Scientist: The target is a YgjP-like metallopeptidase domain-containing protein from Halobacillus, possibly just one domain of it: MPVLKIEEDTINFSYYKKDDVSFVKIYLDNLNGVRVTAHTDKSEEDVKAFLRKKKNWLDEKWKKLHLDLYTENKLKENAKIAYLGRKYRLNIEETTSKEPGFTFHKGKFKFTCPHSLSKNNREQNFTQLMENWLQKKAEEKFPQLHKGAVMENDLYRLGVKTDSAIYLNWRLVKRSKQEISKVIEDLKQEKTY

The starting design is a 63-residue minibinder: MKTEEELIKEAREAAEKAIELERKGDSKGLHDVFKEAAKDDEFLNKVYDEIFENGDLYLIEVD

Co-folded model of the target and the binder:
Amino acid sequence: MPVLKIEEDTINFSYYKKDDVSFVKIYLDNLNGVRVTAHTDKSEEDVKAFLRKKKNWLDEKWKKLHLDLYTENKLKENAKIAYLGRKYRLNIEETTSKEPGFTFHKGKFKFTCPHSLSKNNREQNFTQLMENWLQKKAEEKFPQLHKGAVMENDLYRLGVKTDSAIYLNWRLVKRSKQEISKVIEDLKQEKTY
Amino acid sequence: MKTEEELIKEAREAAEKAIELERKGDSKGLHDVFKEAAKDDEFLNKVYDEIFENGDLYLIEVD
């Protein structure tokens, strides 16, 4: 399955060239993500231009298919953050330290936030640190569920099986281990939707 | 002078036709539906929305 990256975002897609189509078709697979069918004469650059043009549509529809993976986490005391199929409350602490922090201890998340940060900077730092924490947990947990499983940061797929590995969207770490294992099994059986 | 309701109805009809043509593998018919729809970007976007509401997750671009 070919993989193309464009700009700062990663959009991996399967690219199928056919002589009997007169258009570019983008299909959004619930598991494997973006599939493009186009005439053999259509250039890769033309396909990328079409994908860029429709990026907002892709983002909207993909997030709607997988709301649990893309629900915005508000920077608010007692807001719930999903991890391994459970939701844990957030505690927010102000600090005199220059560095913000994000930790998980005894079933609670804690964001430590310098009192000097503006509201917007607090929200940006919270999101970045939380996502970094979740990504590190995905790196740790996915190989425990399946030897050779690798975390990836793709926008529009749950995962992909290659000859050498099974790649999993890091956001899956928000789901239960049973649900992550089902995605792995579906990828191993090469299911398409 | 078409109303919003008339535009949505037309978009739904175009979407239903596109879904059937795609199921049949009628590439020429699909091209023609989307070539006509693409004359008006607002209408084309409504056609895409109707395809999605029918549970189909694809877009088609014609030249």
């Amino acid at each position: 399955m070919p993989v193309l990256k464009i700009e700062e975002d990663t959009i991996n897609f399967s690219y199928y060239k056919k002589d009997d189509v007169s258009f570019v078709k983008i299909y959004l697979d619930n598991l494997n993500g973006v599939r493009v069918t186009a005439h053999t004469d259509k250039s890769e650059e033309d396909v990328k231009a079409f994908l860029r043009k429709k990026k907002n549509w892709l983002d909207e529809k993909w997030k709607k298919l997988h709301l649990d993976l893309y629900t915005e986490n508000k920077l608010k005391e007692n807001a719930k953050i999903a991890y391994l199929g459970r939701k844990y409350r957030l505690n927010i602490e102000e600090t005199t330290s220059k560095e913000p922090g994000f930790t998980f201890h005894k079933g609670k998340f804690k964001f430590t936030c310098p009192h000097s940060l503006s509201k917007n900077n607090r929200e940006q730092n919270f999101t970045q640190l939380m996502e970094n924490w979740l990504q590190k947990k995905a790196e740790e947990k996915f190989p425990q569920l399946h030897k050779g499983a690798v975390m990836e940061n793709d926008l529009y797929r749950l995962g992909v099986k290659t000859d050498s590995a099974i790649y999993l969207n890091w956001r899956l770490v928000k789901r239960s281990k049973q649900e992550i294992s089902k995605v792995i099994e579906d990828l191993k059986q090469e299911k398409t939707y | 002078m078409k109303t919003e309701e008339e535009l949505i109805k037309e978009a739904r009809e175009a979407a239903e036709k596109a879904i059937e043509l795609e199921r049949k593998g009628d590439s020429k018919g699909l091209h023609d539906v989307f070539k006509e729809a693409a004359k008006d970007d607002e209408f084309l976007n409504k056609v895409y929305d109707e395809i999605f509401e029918n549970g189909d997750l694809y877009l088609i671009e014609v030249d």

Where does it sit?

Colleague: Its strand pairs with the target strand running from V24 to L28. Its side chains also reach the target's loop around F23 and a helical face carrying F50, K54, W57, K61, K64 and L65. All structures and binding outcomes here are computed, and none comes from an experiment.

Scientist: Does the swap E22->K make the binder bind better?

Colleague: No, it is predicted to bind worse. E22, in the binder's first helix, forms a salt bridge with target K25, and the variant has no reliable pose. Lysine probably turns that attraction into repulsion.

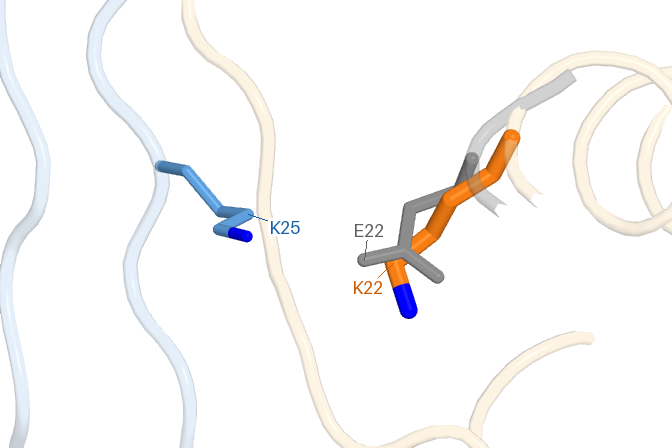
E22->K near target K25, with the old side chain gray, the new one orange and the target's residues blue. Only one of the repeated predictions is pictured each time, with dashes for its possible hydrogen bonds; the description keeps to bonds found in a majority of the models.

Scientist: How does L59->S affect the favourability of binding?

Colleague: It goes down in the prediction. L59, on the binder's strand, makes a backbone hydrogen bond with target I26 and rests against K54 and W57. With serine, the binder cannot be placed confidently. A small polar side chain presumably leaves that hydrophobic space unfilled.

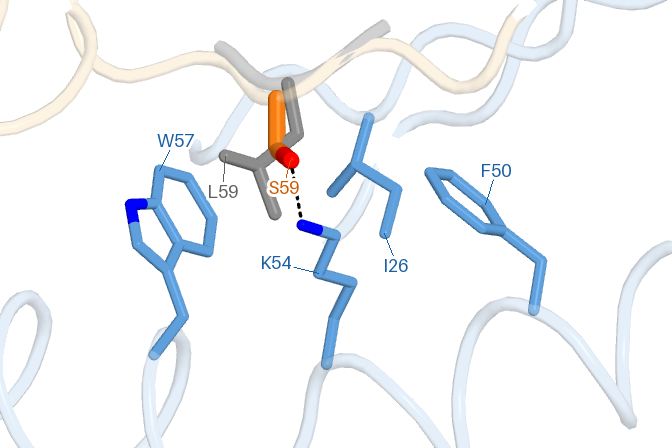
L59->S among target I26, F50, K54 and W57.

Scientist: Which way does binding move with L57->R?

Colleague: Upward: predicted binding improves, making this the best design so far. In the loop before the binder's strand, leucine pairs backbones with target L28 and touches L28 and L65. Arginine keeps all that, lies against target Y27, and adds hydrogen bonds to Y27 and the L28 backbone. Its long stem seems to stand in for leucine while its tip finds polar partners.

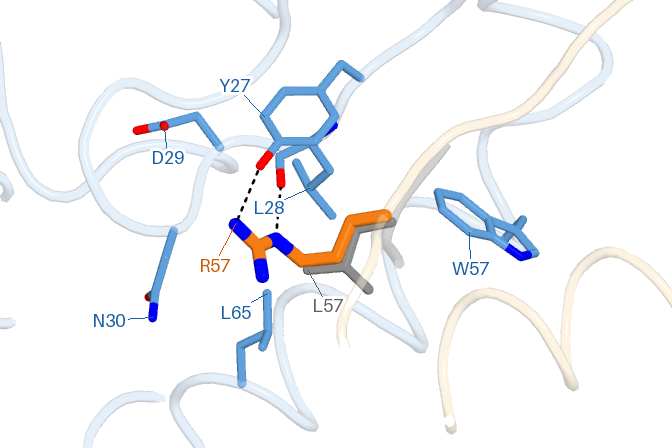
L57->R beside target Y27, L28 and L65.

Scientist: Does K9->R improve on that?

Colleague: No, predicted binding stays about the same. Neither residue makes lasting contact with the target from this spot in the binder's first helix, and the charge is unchanged. K9 stays.

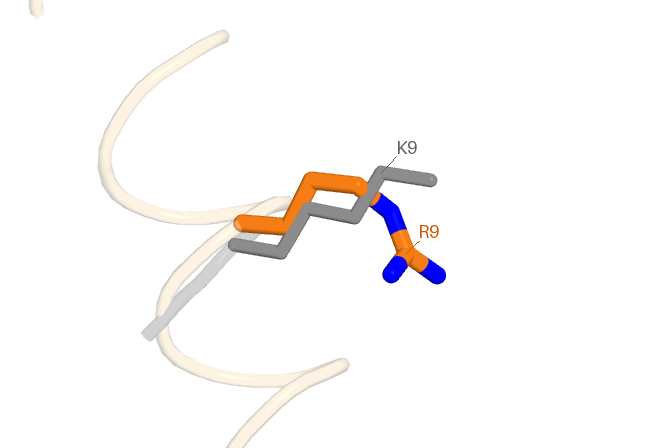
K9->R, with no target residue close enough to draw.

Scientist: What does Y58->M/I60->T do to the favourability of binding?

Colleague: It falls sharply in the model. On the binder's strand, Y58 lies against target K25 and Y27, and I60 against F23 and K25. The variant has no dependable pose. Losing both an aromatic ring and hydrophobic bulk could weaken that face, but the two effects cannot be separated.

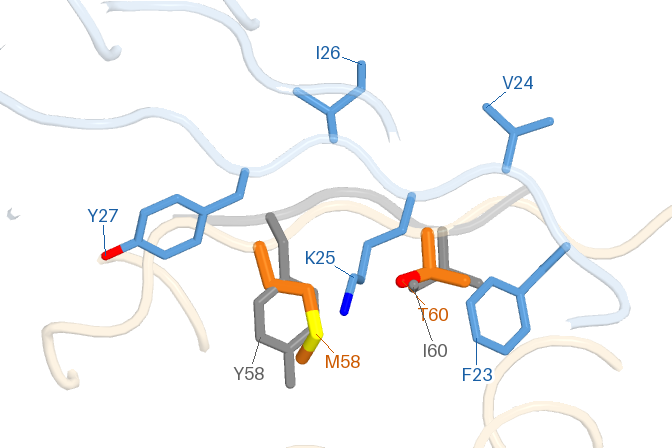
Y58->M/I60->T along the target strand, from F23 to Y27.

Scientist: And the direction for S27->H?

Colleague: Upward: binding is predicted to improve, so H27 joins R57 in the best design so far. Serine, in the binder's second helix, touches only target F23. Histidine also reaches V21 and hydrogen-bonds to the D20 backbone. A larger, polar ring appears to suit a loop offering both hydrophobic surface and exposed backbone.

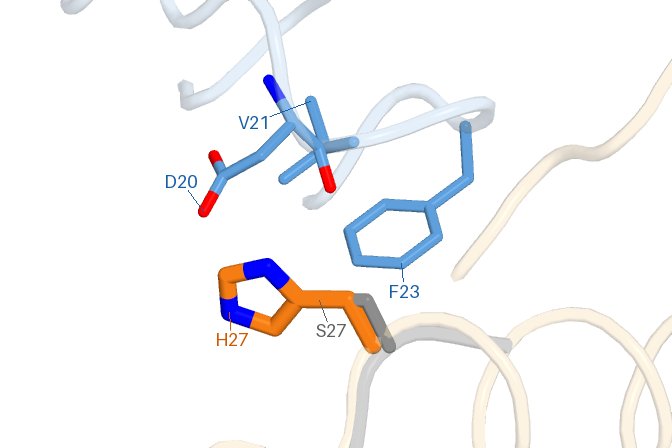
S27->H beside target D20, V21 and F23.

Scientist: Does L59->Q/I60->A help?

Colleague: No, predicted binding is far worse. In the best design so far, binder L59 nestles among target I26, F50, K54 and W57, while I60 covers F23 and K25. No convincing pose emerges for the variant. Making one polar and shrinking the other likely strips packing from both faces of the strand, though neither swap can be singled out.

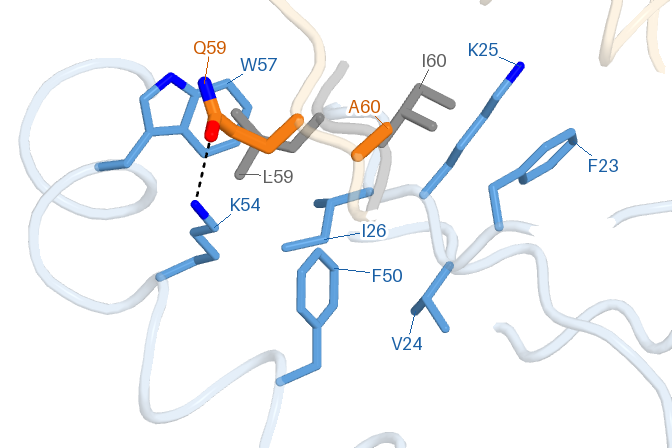
L59->Q/I60->A near target F23, K25, I26, F50 and W57.

Scientist: How is favourability affected by R57->Q?

Colleague: It is computed to go down. Glutamine keeps the contacts with target L28 and L65 and gains a hydrogen bond to N30. But it loses those arginine now makes to Y27 and the Y193 backbone, and binder L59 slips off target F50. Arginine's reach and extra hydrogen-bond donors may be what counts, and it stays.

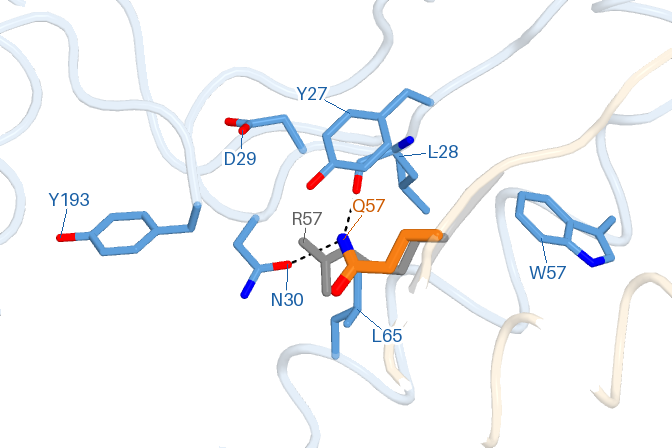
R57->Q near target Y27, L28, N30, L65 and Y193.

Scientist: Which way does E22->K move binding now that R57 and H27 are in place?

Colleague: Downward: predicted binding deteriorates again. This time there is a pose, and the new lysine only grazes target K25. The salt bridge is gone, which supports keeping an acid here.

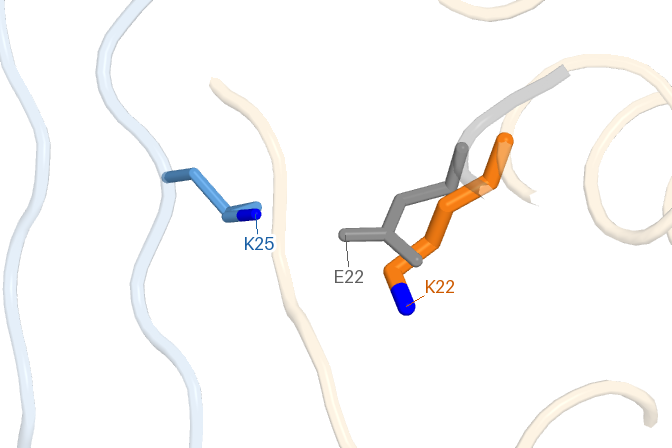
E22->K opposite target K25.

Scientist: Does H31->F/L59->S bind better?

Colleague: No, it is expected to bind much worse. H31, in the binder's second helix, touches target S22, and L59 fills the space by F50 and W57. The variant's placement is uncertain. L59->S was unfavourable alone and may explain much of this, but the effect of F31 is unknown.

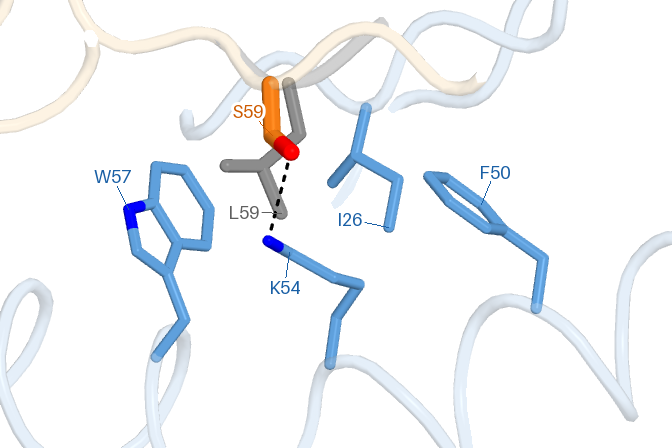
L59->S beside target I26, F50, K54 and W57.

Scientist: What happens to favourability with F52->N?

Colleague: It drops steeply in the prediction. F52, in the binder's third helix, lies across target K61, K64 and L65, and asparagine yields no trustworthy pose. Lysines have long hydrocarbon stems, which a broad ring can probably cover much better than a short amide.

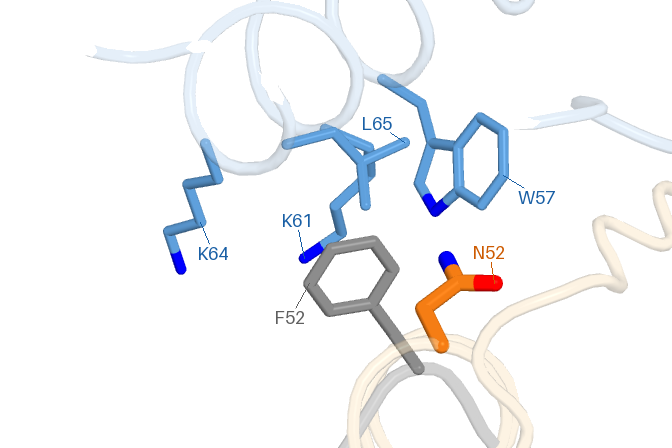
F52->N laid onto the earlier design's pose, near target W57, K61, K64 and L65.

Scientist: Which direction for L30->V/Y48->E?

Colleague: Downward: modelled binding deteriorates greatly. In the binder's second helix, valine loses leucine's hold on target F23. In the third, Y48 only brushes target K54 and W57, whereas glutamate forms a salt bridge with K54. Meanwhile binder H31 shifts from target S22 to F23, H27 loses its bond to target D20, and binder E61 loses its salt bridge with target K53. The new charge pair apparently cannot offset the disruption, whichever swap causes it.

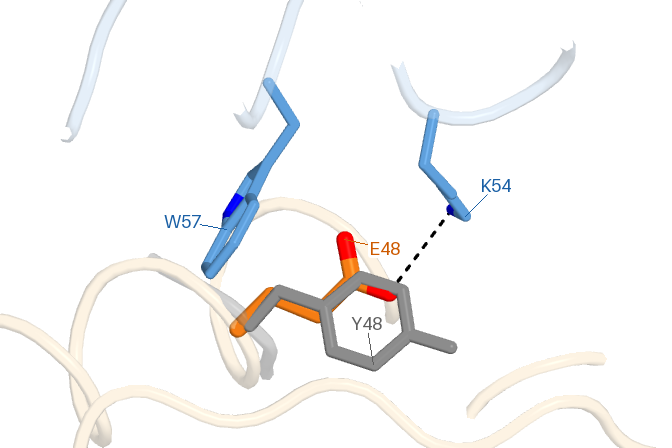
Y48->E beside target K54 and W57.

Scientist: Does R57->L/Y58->F strengthen binding?

Colleague: No, it is predicted to weaken it. Leucine keeps the backbone pairing with target L28 and the packing there, but gives up arginine's extra hydrogen bonds. F58 touches target K25 and Y27 just as tyrosine does. That points toward position 57, where arginine has already beaten leucine.

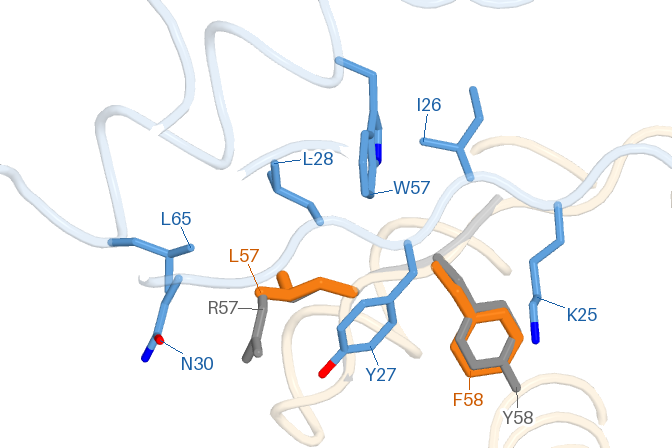
R57->L/Y58->F near target K25, Y27, L28 and L65.

Scientist: How does Y58->F/V62->A affect favourability?

Colleague: It goes up a great deal in the prediction, and both swaps enter the best design so far. F58 keeps target K25 but no longer lies against Y27. Binder position 62, just past the strand, only skims target F23 with either residue. The gains appear in the binder's third helix: Y48 settles onto target K54, D49 hydrogen-bonds to target W57, and F52 adds packing on W57. The binder may seat differently, but the local contacts don't explain why, and neither swap can take the credit alone.

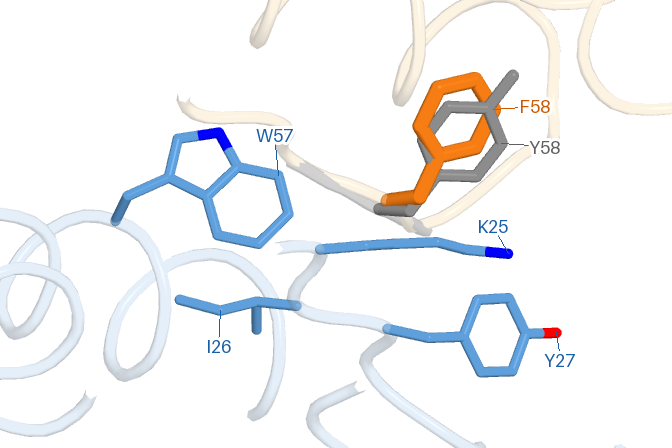
Y58->F near target K25, I26, Y27 and W57.

Scientist: Which way does Y48->D take it?

Colleague: Downward: predicted binding deteriorates severely. Binder Y48 now rests on target K54, and aspartate leaves no well-defined pose. An acid beside a lysine sounds attractive, but both variants with an acid here fare badly, suggesting that the ring's packing matters more.

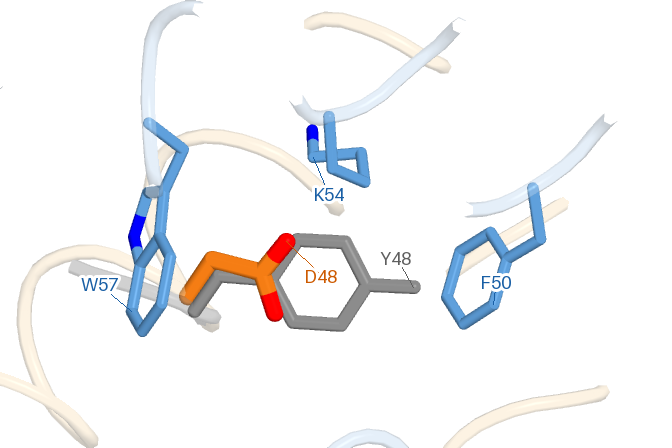
Y48->D laid onto the earlier design's pose, near target F50, K54 and W57.

Scientist: Does I60->Y make it bind better?

Colleague: No, far worse by the prediction. Tyrosine keeps isoleucine's contact with target F23 but loses K25. Binder L30 and H31 come away from target F23 and S22, and binder E61 loses target K53, although binder E53 gains a salt bridge with target K64. The ring is probably too bulky and displaces its neighbours.

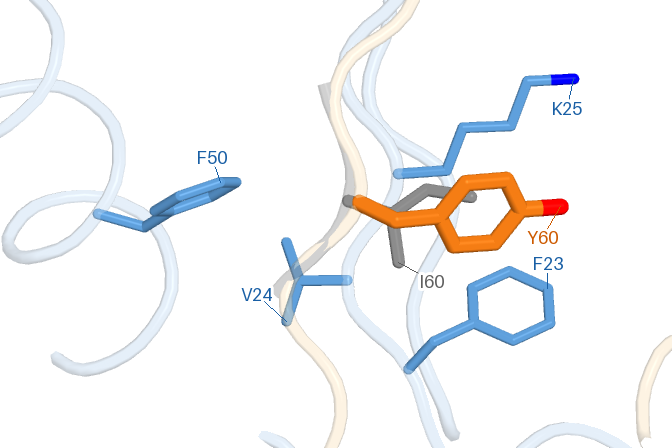
I60->Y near target F23, V24, K25 and F50.

Scientist: And favourability with L59->P?

Colleague: It is predicted to plunge, with no credible pose. Proline lacks the backbone NH used in strand pairing and bends the chain, so it likely disrupts both the bond to target I26 and leucine's packing on F50, K54 and W57.

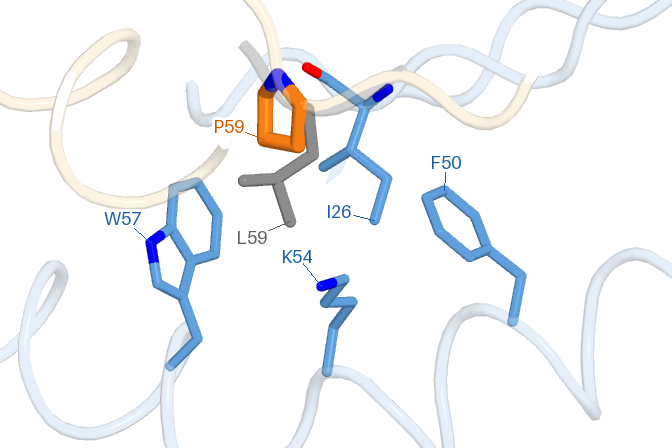
L59->P among target I26, F50, K54 and W57.

Scientist: So which design is best overall?

Colleague: The one carrying S27->H/L57->R/Y58->F/V62->A. It is predicted to bind far better than the start, with a confidently modelled interface. Its sequence is: MKTEEELIKEAREAAEKAIELERKGDHKGLHDVFKEAAKDDEFLNKVYDEIFENGDRFLIEAD

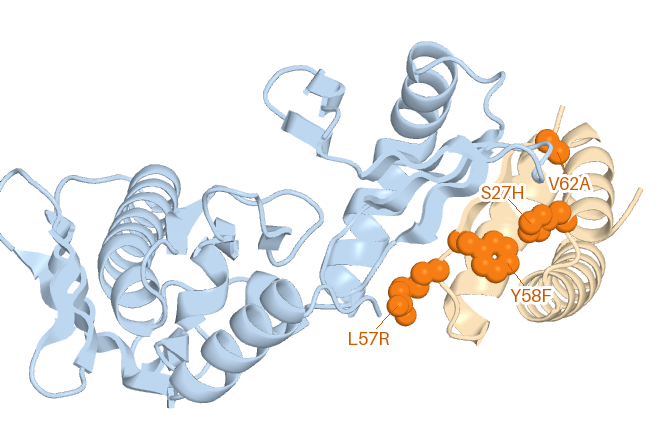
The final complex, with the target pale blue, the binder pale orange and the side chains that differ from the start as orange spheres.

Scientist: What does this target want from a binder?

Colleague: The predictions favor an intact strand, with binder positions 57, 59 and 61 pairing backbones with target L28, I26 and V24. They favor leucine at 59 against target F50 and W57, and isoleucine at 60 against F23 and K25. Arginine does best among the residues tried at 57, combining packing with hydrogen bonds. F58 and A62 are favored as a pair.

From the binder's helices, they favor histidine at 27 against the target's D20 to F23 loop, and aromatic rings at 48 and 52 against the target's lysine stems and W57. L30 covers target F23, though it is never changed alone. Glutamate at 22 suits target K25. Binder D49, E61 and D63 also pair with target lysines, but their contributions are untested.

The things to avoid are a polar residue or proline at 59, a bulky ring at 60, lysine at 22, and short polar or acidic side chains in place of the rings at 48 and 52. Even on this lysine-rich surface, the predictions favor keeping the hydrophobic packing and placing charges around it.